# Shaping a minibinder against a Capnocytophaga DKNYY domain

A tyrosine on a helix near the target's N-terminus stood out at this site: the starting binder surrounded it with side chains from both of its own helices. The target was a DKNYY domain-containing protein from Capnocytophaga sputigena, possibly just one domain of it, and the design was a 66-residue minibinder.

Target sequence: MIDMNELVRKYGISYNEYTINKVAGTVAYAKELIKEADAATFEVLKNPYYGFTQMVNKRPDYIFSDTYTAYAKDKKNVYYQGKCIKGVTPATIELVDPLHIKTTQQVFFENTLIANADALTFRTLNGGYARDKHRYYKDGKEISSEDNQLKEFFKTQM

Starting binder: QYPNMDDIDLTGLSDSQKAQIDEAKQAWVNDVLAKEAQGGSVEANAPFVKRKFREMMQRIGRIKAQ

A model of the two together, with the target as the first chain:
Amino acid sequence: MIDMNELVRKYGISYNEYTINKVAGTVAYAKELIKEADAATFEVLKNPYYGFTQMVNKRPDYIFSDTYTAYAKDKKNVYYQGKCIKGVTPATIELVDPLHIKTTQQVFFENTLIANADALTFRTLNGGYARDKHRYYKDGKEISSEDNQLKEFFKTQM
Amino acid sequence: QYPNMDDIDLTGLSDSQKAQIDEAKQAWVNDVLAKEAQGGSVEANAPFVKRKFREMMQRIGRIKAQ
Repeated sequence: MIDMNELVRKYGISYNEYTINKVAGTVAYAKELIKEADAATFEVLKNPYYGFTQMVNKRPDYIFSDTYTAYAKDKKNVYYQGKCIKGVTPATIELVDPLHIKTTQQVFFENTLIANADALTFRTLNGGYARDKHRYYKDGKEISSEDNQLKEFFKTQM
Repeated sequence: QYPNMDDIDLTGLSDSQKAQIDEAKQAWVNDVLAKEAQGGSVEANAPFVKRKFREMMQRIGRIKAQ
């Protein structure tokens, strides 16, 4: 039997790797400084679908910070995994799910623009799948509506 | 600084929600094992494994919000 927690450790999985030091005025992701970050206004974005009501004192938020994503913003920029996302500003974004943000005109998977996505109708489905009124996507890449893995996904969808 | 998946807060959840969360965890384990069976190092597989983990946590969040 494979221990799920052993796999988590084996692959170095972490919920939230941002460190904000407001005294020093620095922000890091995975211990690497984000030179352009404004620590005073820096905010790690919450998962819009994850409704943790609280983390009690026995369980540090770091371990249960799956309420937070790898997306962050400050007064000037938006970031994914500590890297600035070009072409977006903090005022114009909507966090669609932990792997996607959008503006009124553009959709991103992680920090990469999804070519030709229809931002108005774009929605995520689960499992890295998404669609708009024209196309289906997996991990930010267009897929056929007849894709076998997509068909299997729909069989498990509730 | 690694999550302990036994520590997910199940307070107030129905038996159906708990079962769905268990299914999400098992699906992730199965995805990882299937990927490892194809070969590749930990480093080579890590992007896939991490992405599927985040997808699993998103699914768990949706289940909790039902």

All structures and binding effects described here were computed, and none was measured. Each mutant was made from the current lead, the best design up to that point, and its mutation was carried forward only if it improved on that lead. Mutations always refer to the binder.

## 1. Pro3Ile

Pro3, in the binder's N-terminal loop, lay against target Val8, Ile13 and Tyr15. The mutant's affinity was estimated to be close to that of the starting design. Isoleucine, which has the backbone NH that proline lacks, formed a backbone hydrogen bond with target Ile13. However, the pose shifted and binder Asp6 lost its hydrogen bond to target Asn5, perhaps cancelling any gain.

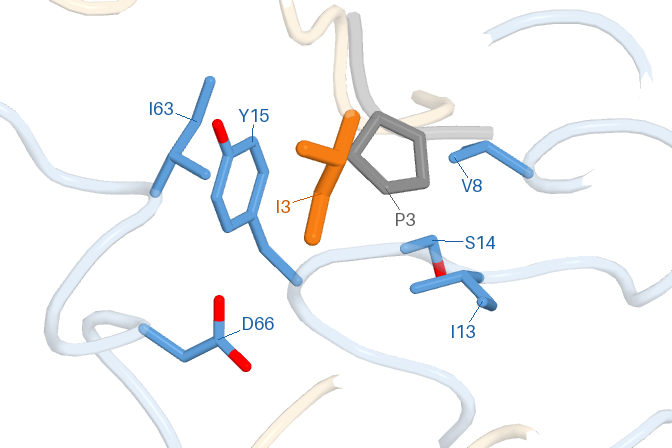
Pro3Ile near target Val8, Ile13, Ser14 and Tyr15, with the old side chain gray, the new one orange and target residues blue. The close-ups each come from a single predicted structure, whose polar contacts are dashed; the text follows the consensus of the predictions, so the two can differ.

## 2. Val42Thr

Val42, on the second helix, rested on target Lys10 and Tyr11. With threonine there, the model predicted no real change in binding. The similarly shaped side chain kept both contacts, although the pose moved and binder Arg62 lost a hydrogen bond to target Asn126.

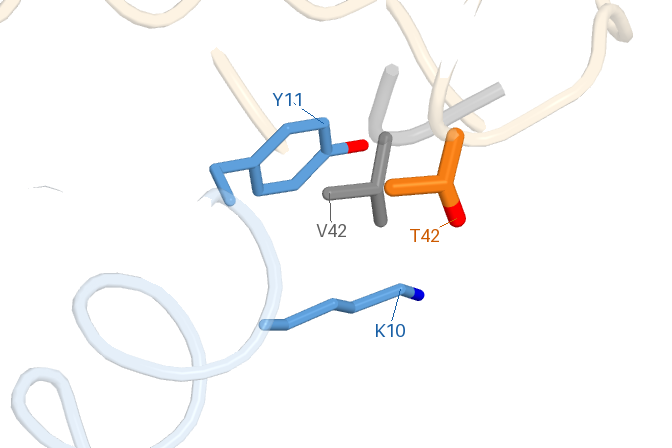
Val42Thr with target Lys10 and Tyr11.

## 3. Lys64Phe

Lys64, near the end of the second helix, leaned on target Phe52. Phenylalanine made the binder bind no differently in the prediction. The ring met the target's own Phe64 instead, apparently trading one aromatic partner for another, and a salt bridge gained between binder Arg51 and target Glu110 brought no net benefit.

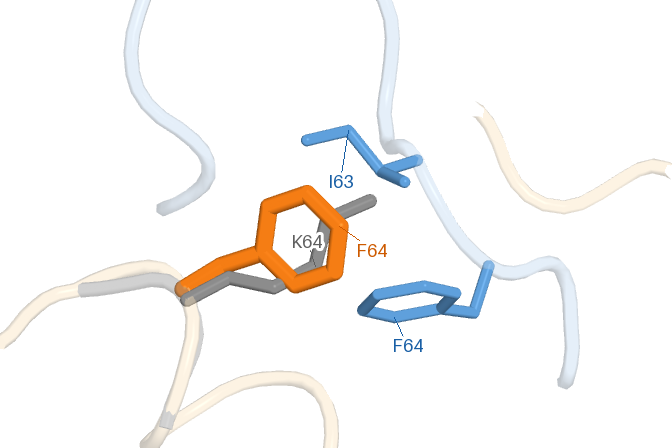
Lys64Phe with target Ile63 and Phe64, the old binder overlaid on the new pose.

## 4. Asp6Glu

Asp6, in the N-terminal loop, hydrogen-bonded to target Asn5. With glutamate in place, modelled binding was about the same as for the current lead. The longer side chain found no steady partner and the pose shifted, suggesting that the original bond was dispensable.

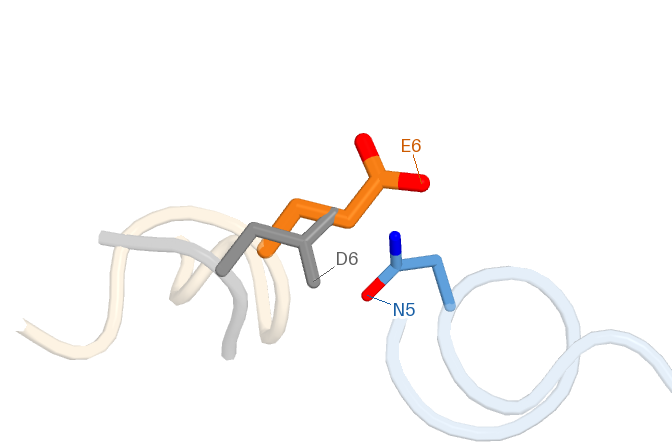
Asp6Glu with target Asn5.

## 5. Lys64Met

Methionine replaced the lysine that touched target Phe52. This had no appreciable effect on predicted binding. The pose moved and the methionine made no lasting contact, so the lysine had probably contributed little.

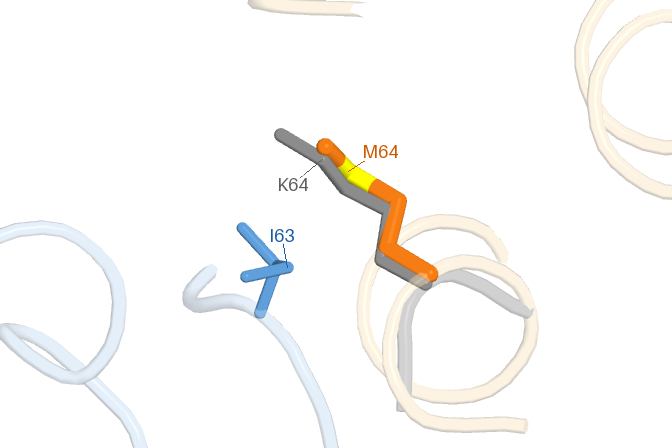
Lys64Met with target Ile63, the old binder overlaid on the new pose.

## 6. Gln58Ala

Gln58, on the second helix, hydrogen-bonded to target Asp97. In the alanine mutant, computed recognition of the target improved, and it became the current lead. Ala58 settled against target Pro98, while binder Arg62 gained a salt bridge to Asp97 and binder Glu55 reached target Leu99. Shortening the side chain plausibly let the helix sit closer and freed the aspartate for a charged partner.

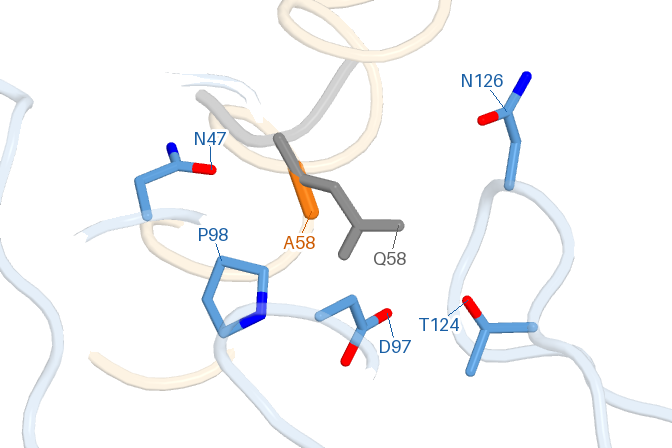
Gln58Ala with target Asn47, Asp97, Pro98, Thr124 and Asn126.

## 7. Lys64Met

In the Gln58Ala background, Lys64 touched target Phe52 and hydrogen-bonded to its backbone. The methionine mutant's estimated affinity was similar to that of the current lead. Met64 lay against target Phe52 and Met55, and this nonpolar contact may have made up for the missing hydrogen bond.

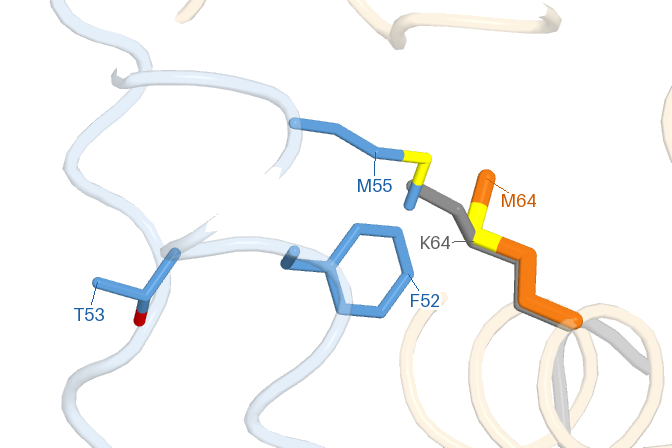
Lys64Met with target Phe52, Thr53 and Met55.

## 8. Leu33Gln

Leu33, on the first helix, contacted target Ile2. Taking on glutamine was expected to leave binding unchanged. The polar side chain only grazed Ile2, implying that this hydrophobic contact counted for little.

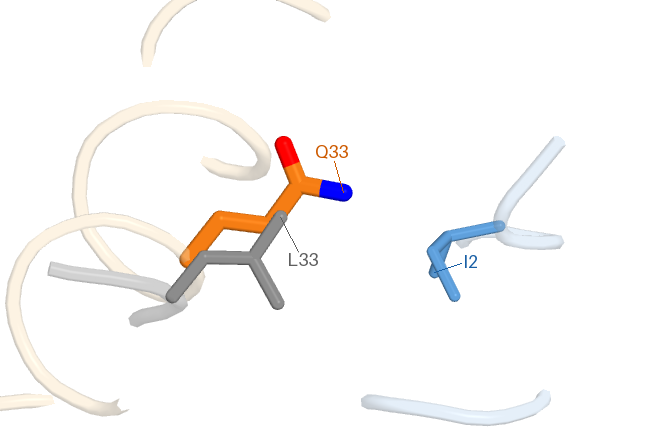
Leu33Gln with target Ile2.

## 9. Ala46Ser

Ala46, on the second helix, just brushed target Tyr11. Serine made the binder bind far worse in the prediction. No reliable pose emerged, so contacts could not explain the loss. A hydroxyl may have been unwelcome in this largely nonpolar spot, or serine may have unsettled the helix.

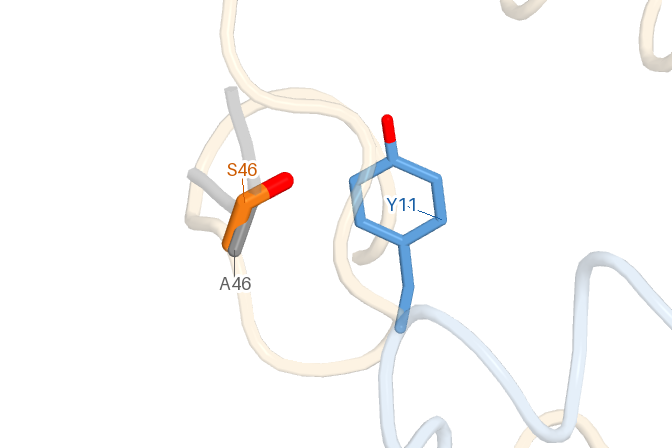
Ala46Ser with target Tyr11, the mutant overlaid on the earlier design's pose.

## 10. Phe53Ala

Phe53, midway along the second helix, sat against target Ile13. With alanine in place, computed binding roughly matched that of the current lead. Ala53 touched target Ile13 and Tyr15, and binder Lys50 and Met57 picked up contacts with those residues, respectively. Its neighbours seemed able to cover for the missing ring.

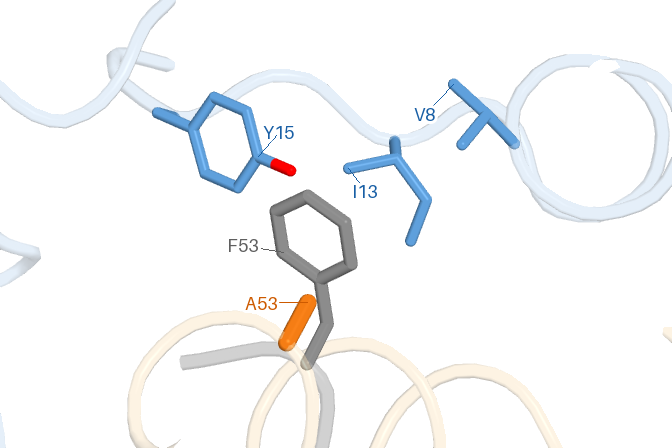
Phe53Ala with target Val8, Ile13 and Tyr15.

## 11. Gly61Phe

Gly61, late in the second helix, made only glancing contact with target Tyr49. Phenylalanine weakened predicted binding. The ring reached target Thr53, but the contact between binder Ala58 and target Pro98 disappeared, as did contacts from binder Asp6 and Ile8. The added bulk probably pushed the helix away from the surface.

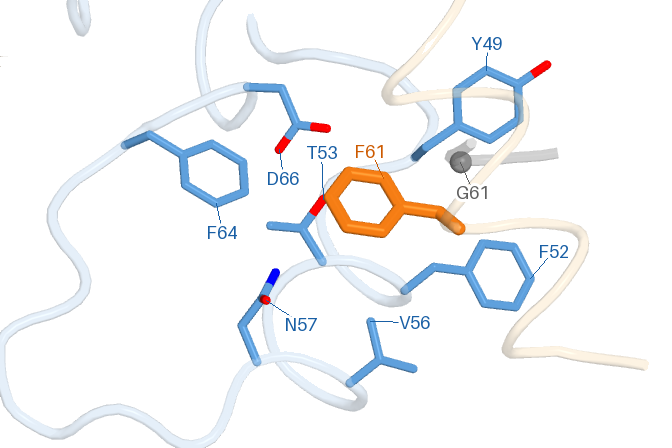
Gly61Phe with nearby target residues including Tyr49, Phe52, Thr53 and Phe64.

## 12. Leu33Lys

Lysine replaced the leucine beside target Ile2. Modelled recognition of the target was about equal to that of the current lead. Lys33 kept the contact, presumably through the hydrocarbon part of its side chain.

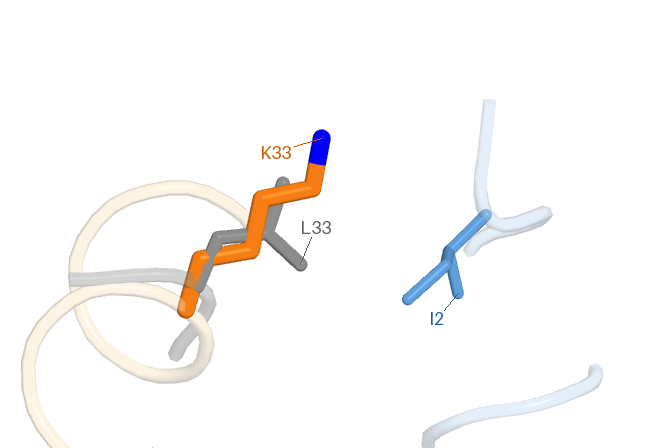
Leu33Lys with target Ile2.

## 13. Pro3Ile

In the Gln58Ala background, Pro3 touched target Val8, Ile13, Ser14 and Tyr15. The isoleucine mutant's affinity was estimated to be far higher, and it became the current lead. Ile3 formed a backbone hydrogen bond with target Ile13 and also reached target Phe52, while binder Gln1 paired with the backbone of target Tyr15.

The Ile13 bond had also appeared in the first mutant, without benefit, so it was not sufficient alone. Gln58Ala may have seated the binder so that its N-terminus could lie more fully along the target loop.

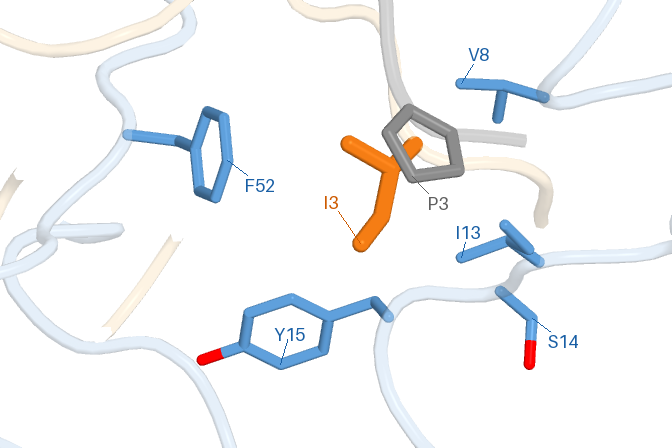
Pro3Ile with target Val8, Ile13, Ser14, Tyr15 and Phe52.

## 14. Arg54Lys

Arg54, on the second helix, lay across target Pro98 and Leu99. Exchanging it for lysine led to a large predicted loss of binding. Lys54 merely skimmed target Asp66 and Ala70, and binder Gln1 and Arg62 lost hydrogen bonds to target Tyr15 and Thr124, respectively. Since the charge was preserved, arginine's reach and flat guanidinium group were probably what mattered.

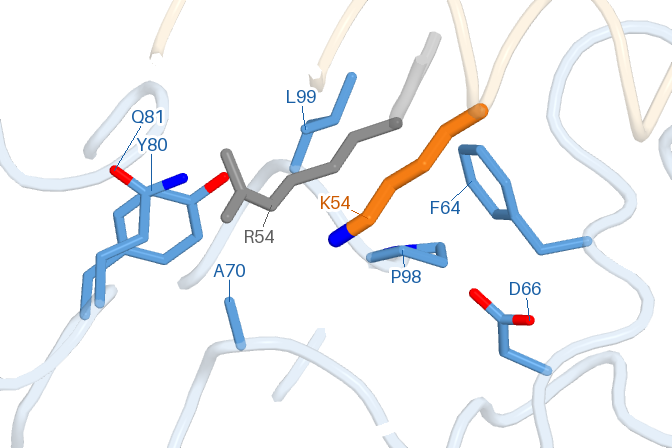
Arg54Lys with nearby target residues including Asp66, Ala70, Pro98 and Leu99.

## 15. Glu55Val

Glu55, on the second helix, rested on target Gly128, close to the like charge of target Asp139. Valine made the binder bind much worse in the model. Val55 touched target Leu99, but binder Arg51 lost its contacts with target Leu99 and Phe109 and its salt bridge to Glu110. The glutamate may have held Arg51 in position, and β-branched valine is also less suited to a helix.

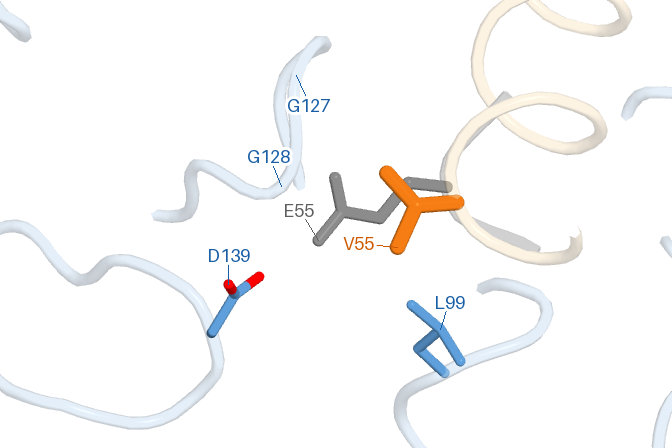
Glu55Val with target Leu99, Gly127, Gly128 and Asp139.

## 16. Ala46Leu

Leucine replaced the alanine that scarcely reached target Tyr11. With it in place, predicted binding was stronger, and this mutant became the current lead. Leu46 packed against the tyrosine ring, and farther along the helix binder Arg54 gained a hydrogen bond to target Gln81. Together with the serine result, this suggested a space best filled by a larger nonpolar side chain.

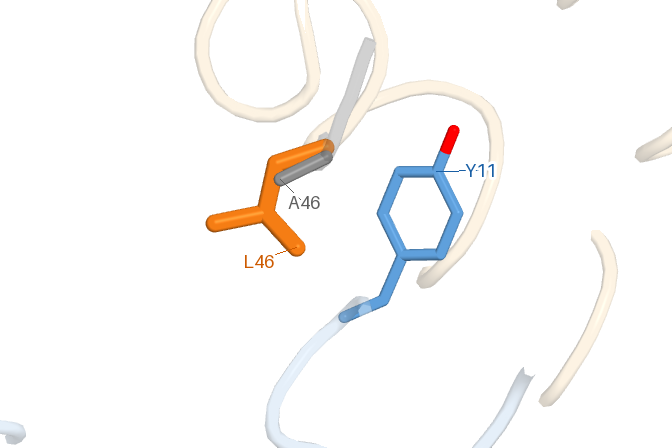
Ala46Leu with target Tyr11.

## 17. Tyr2Ala

Tyr2, in the N-terminal loop, covered target Arg9 and Gly12. Alanine had little effect on computed binding. It made only faint contacts with the target, so this end of the binder seemed to rely more on its backbone and Ile3 than on the ring.

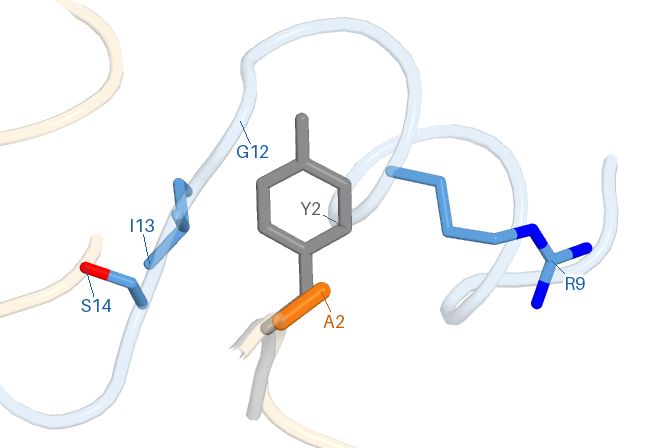
Tyr2Ala with target Arg9, Gly12, Ile13 and Ser14.

## 18. Leu33Ile

Isoleucine replaced the leucine against target Ile2. Predicted recognition of the target was on a par with that of the current lead. Ile33 preserved the contact, as expected of an isomer, and a new salt bridge between binder Arg54 and target Glu17 made no evident difference.

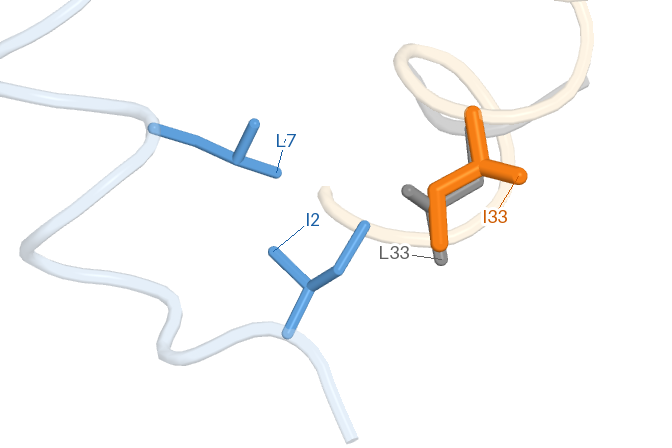
Leu33Ile with target Ile2 and Leu7.

## What the target wants from a binder

The best design was the sixteenth mutant, which carried Pro3Ile, Ala46Leu and Gln58Ala. It was predicted to bind far better than the starting design, with a confidently modelled interface.

Final binder: QYINMDDIDLTGLSDSQKAQIDEAKQAWVNDVLAKEAQGGSVEANLPFVKRKFREMMARIGRIKAQ

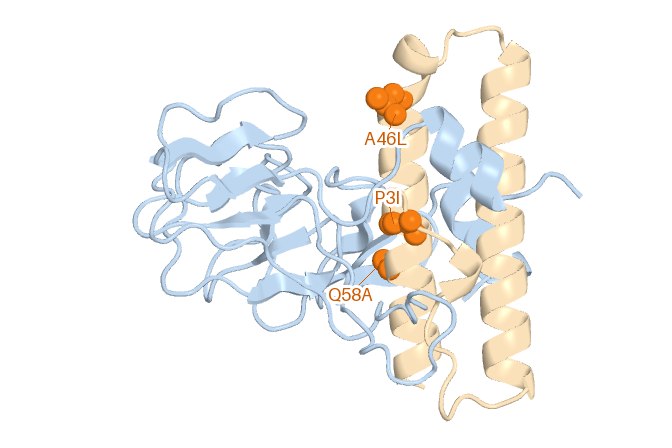
The whole final complex, with the target pale blue, the binder pale orange and the side chains that differ from the start as orange spheres.

The predictions favored nonpolar packing around target Tyr11, with leucine at binder position 46 joining Val32, Val42 and Val49. Along the target loop from Ile13 to Tyr15 they favored backbone pairing and isoleucine at binder position 3, though only once Ala58 was present. Near target Asp97 and Pro98 they favored that small alanine, with arginine at binder position 54 and glutamate at 55.

Binder Trp28 covered the target's N-terminal helix, while binder Glu36, Arg51 and Arg62 formed salt bridges to target Lys10, the Glu110 and Asp139 pair, and Asp97, respectively. These four were never mutated, so their importance was inferred from contacts alone.

Binder positions 2, 6, 33, 42, 53 and 64 tolerated the substitutions tried. The predictions argued against serine at 46, lysine at 54, valine at 55 and a bulky ring in place of Gly61.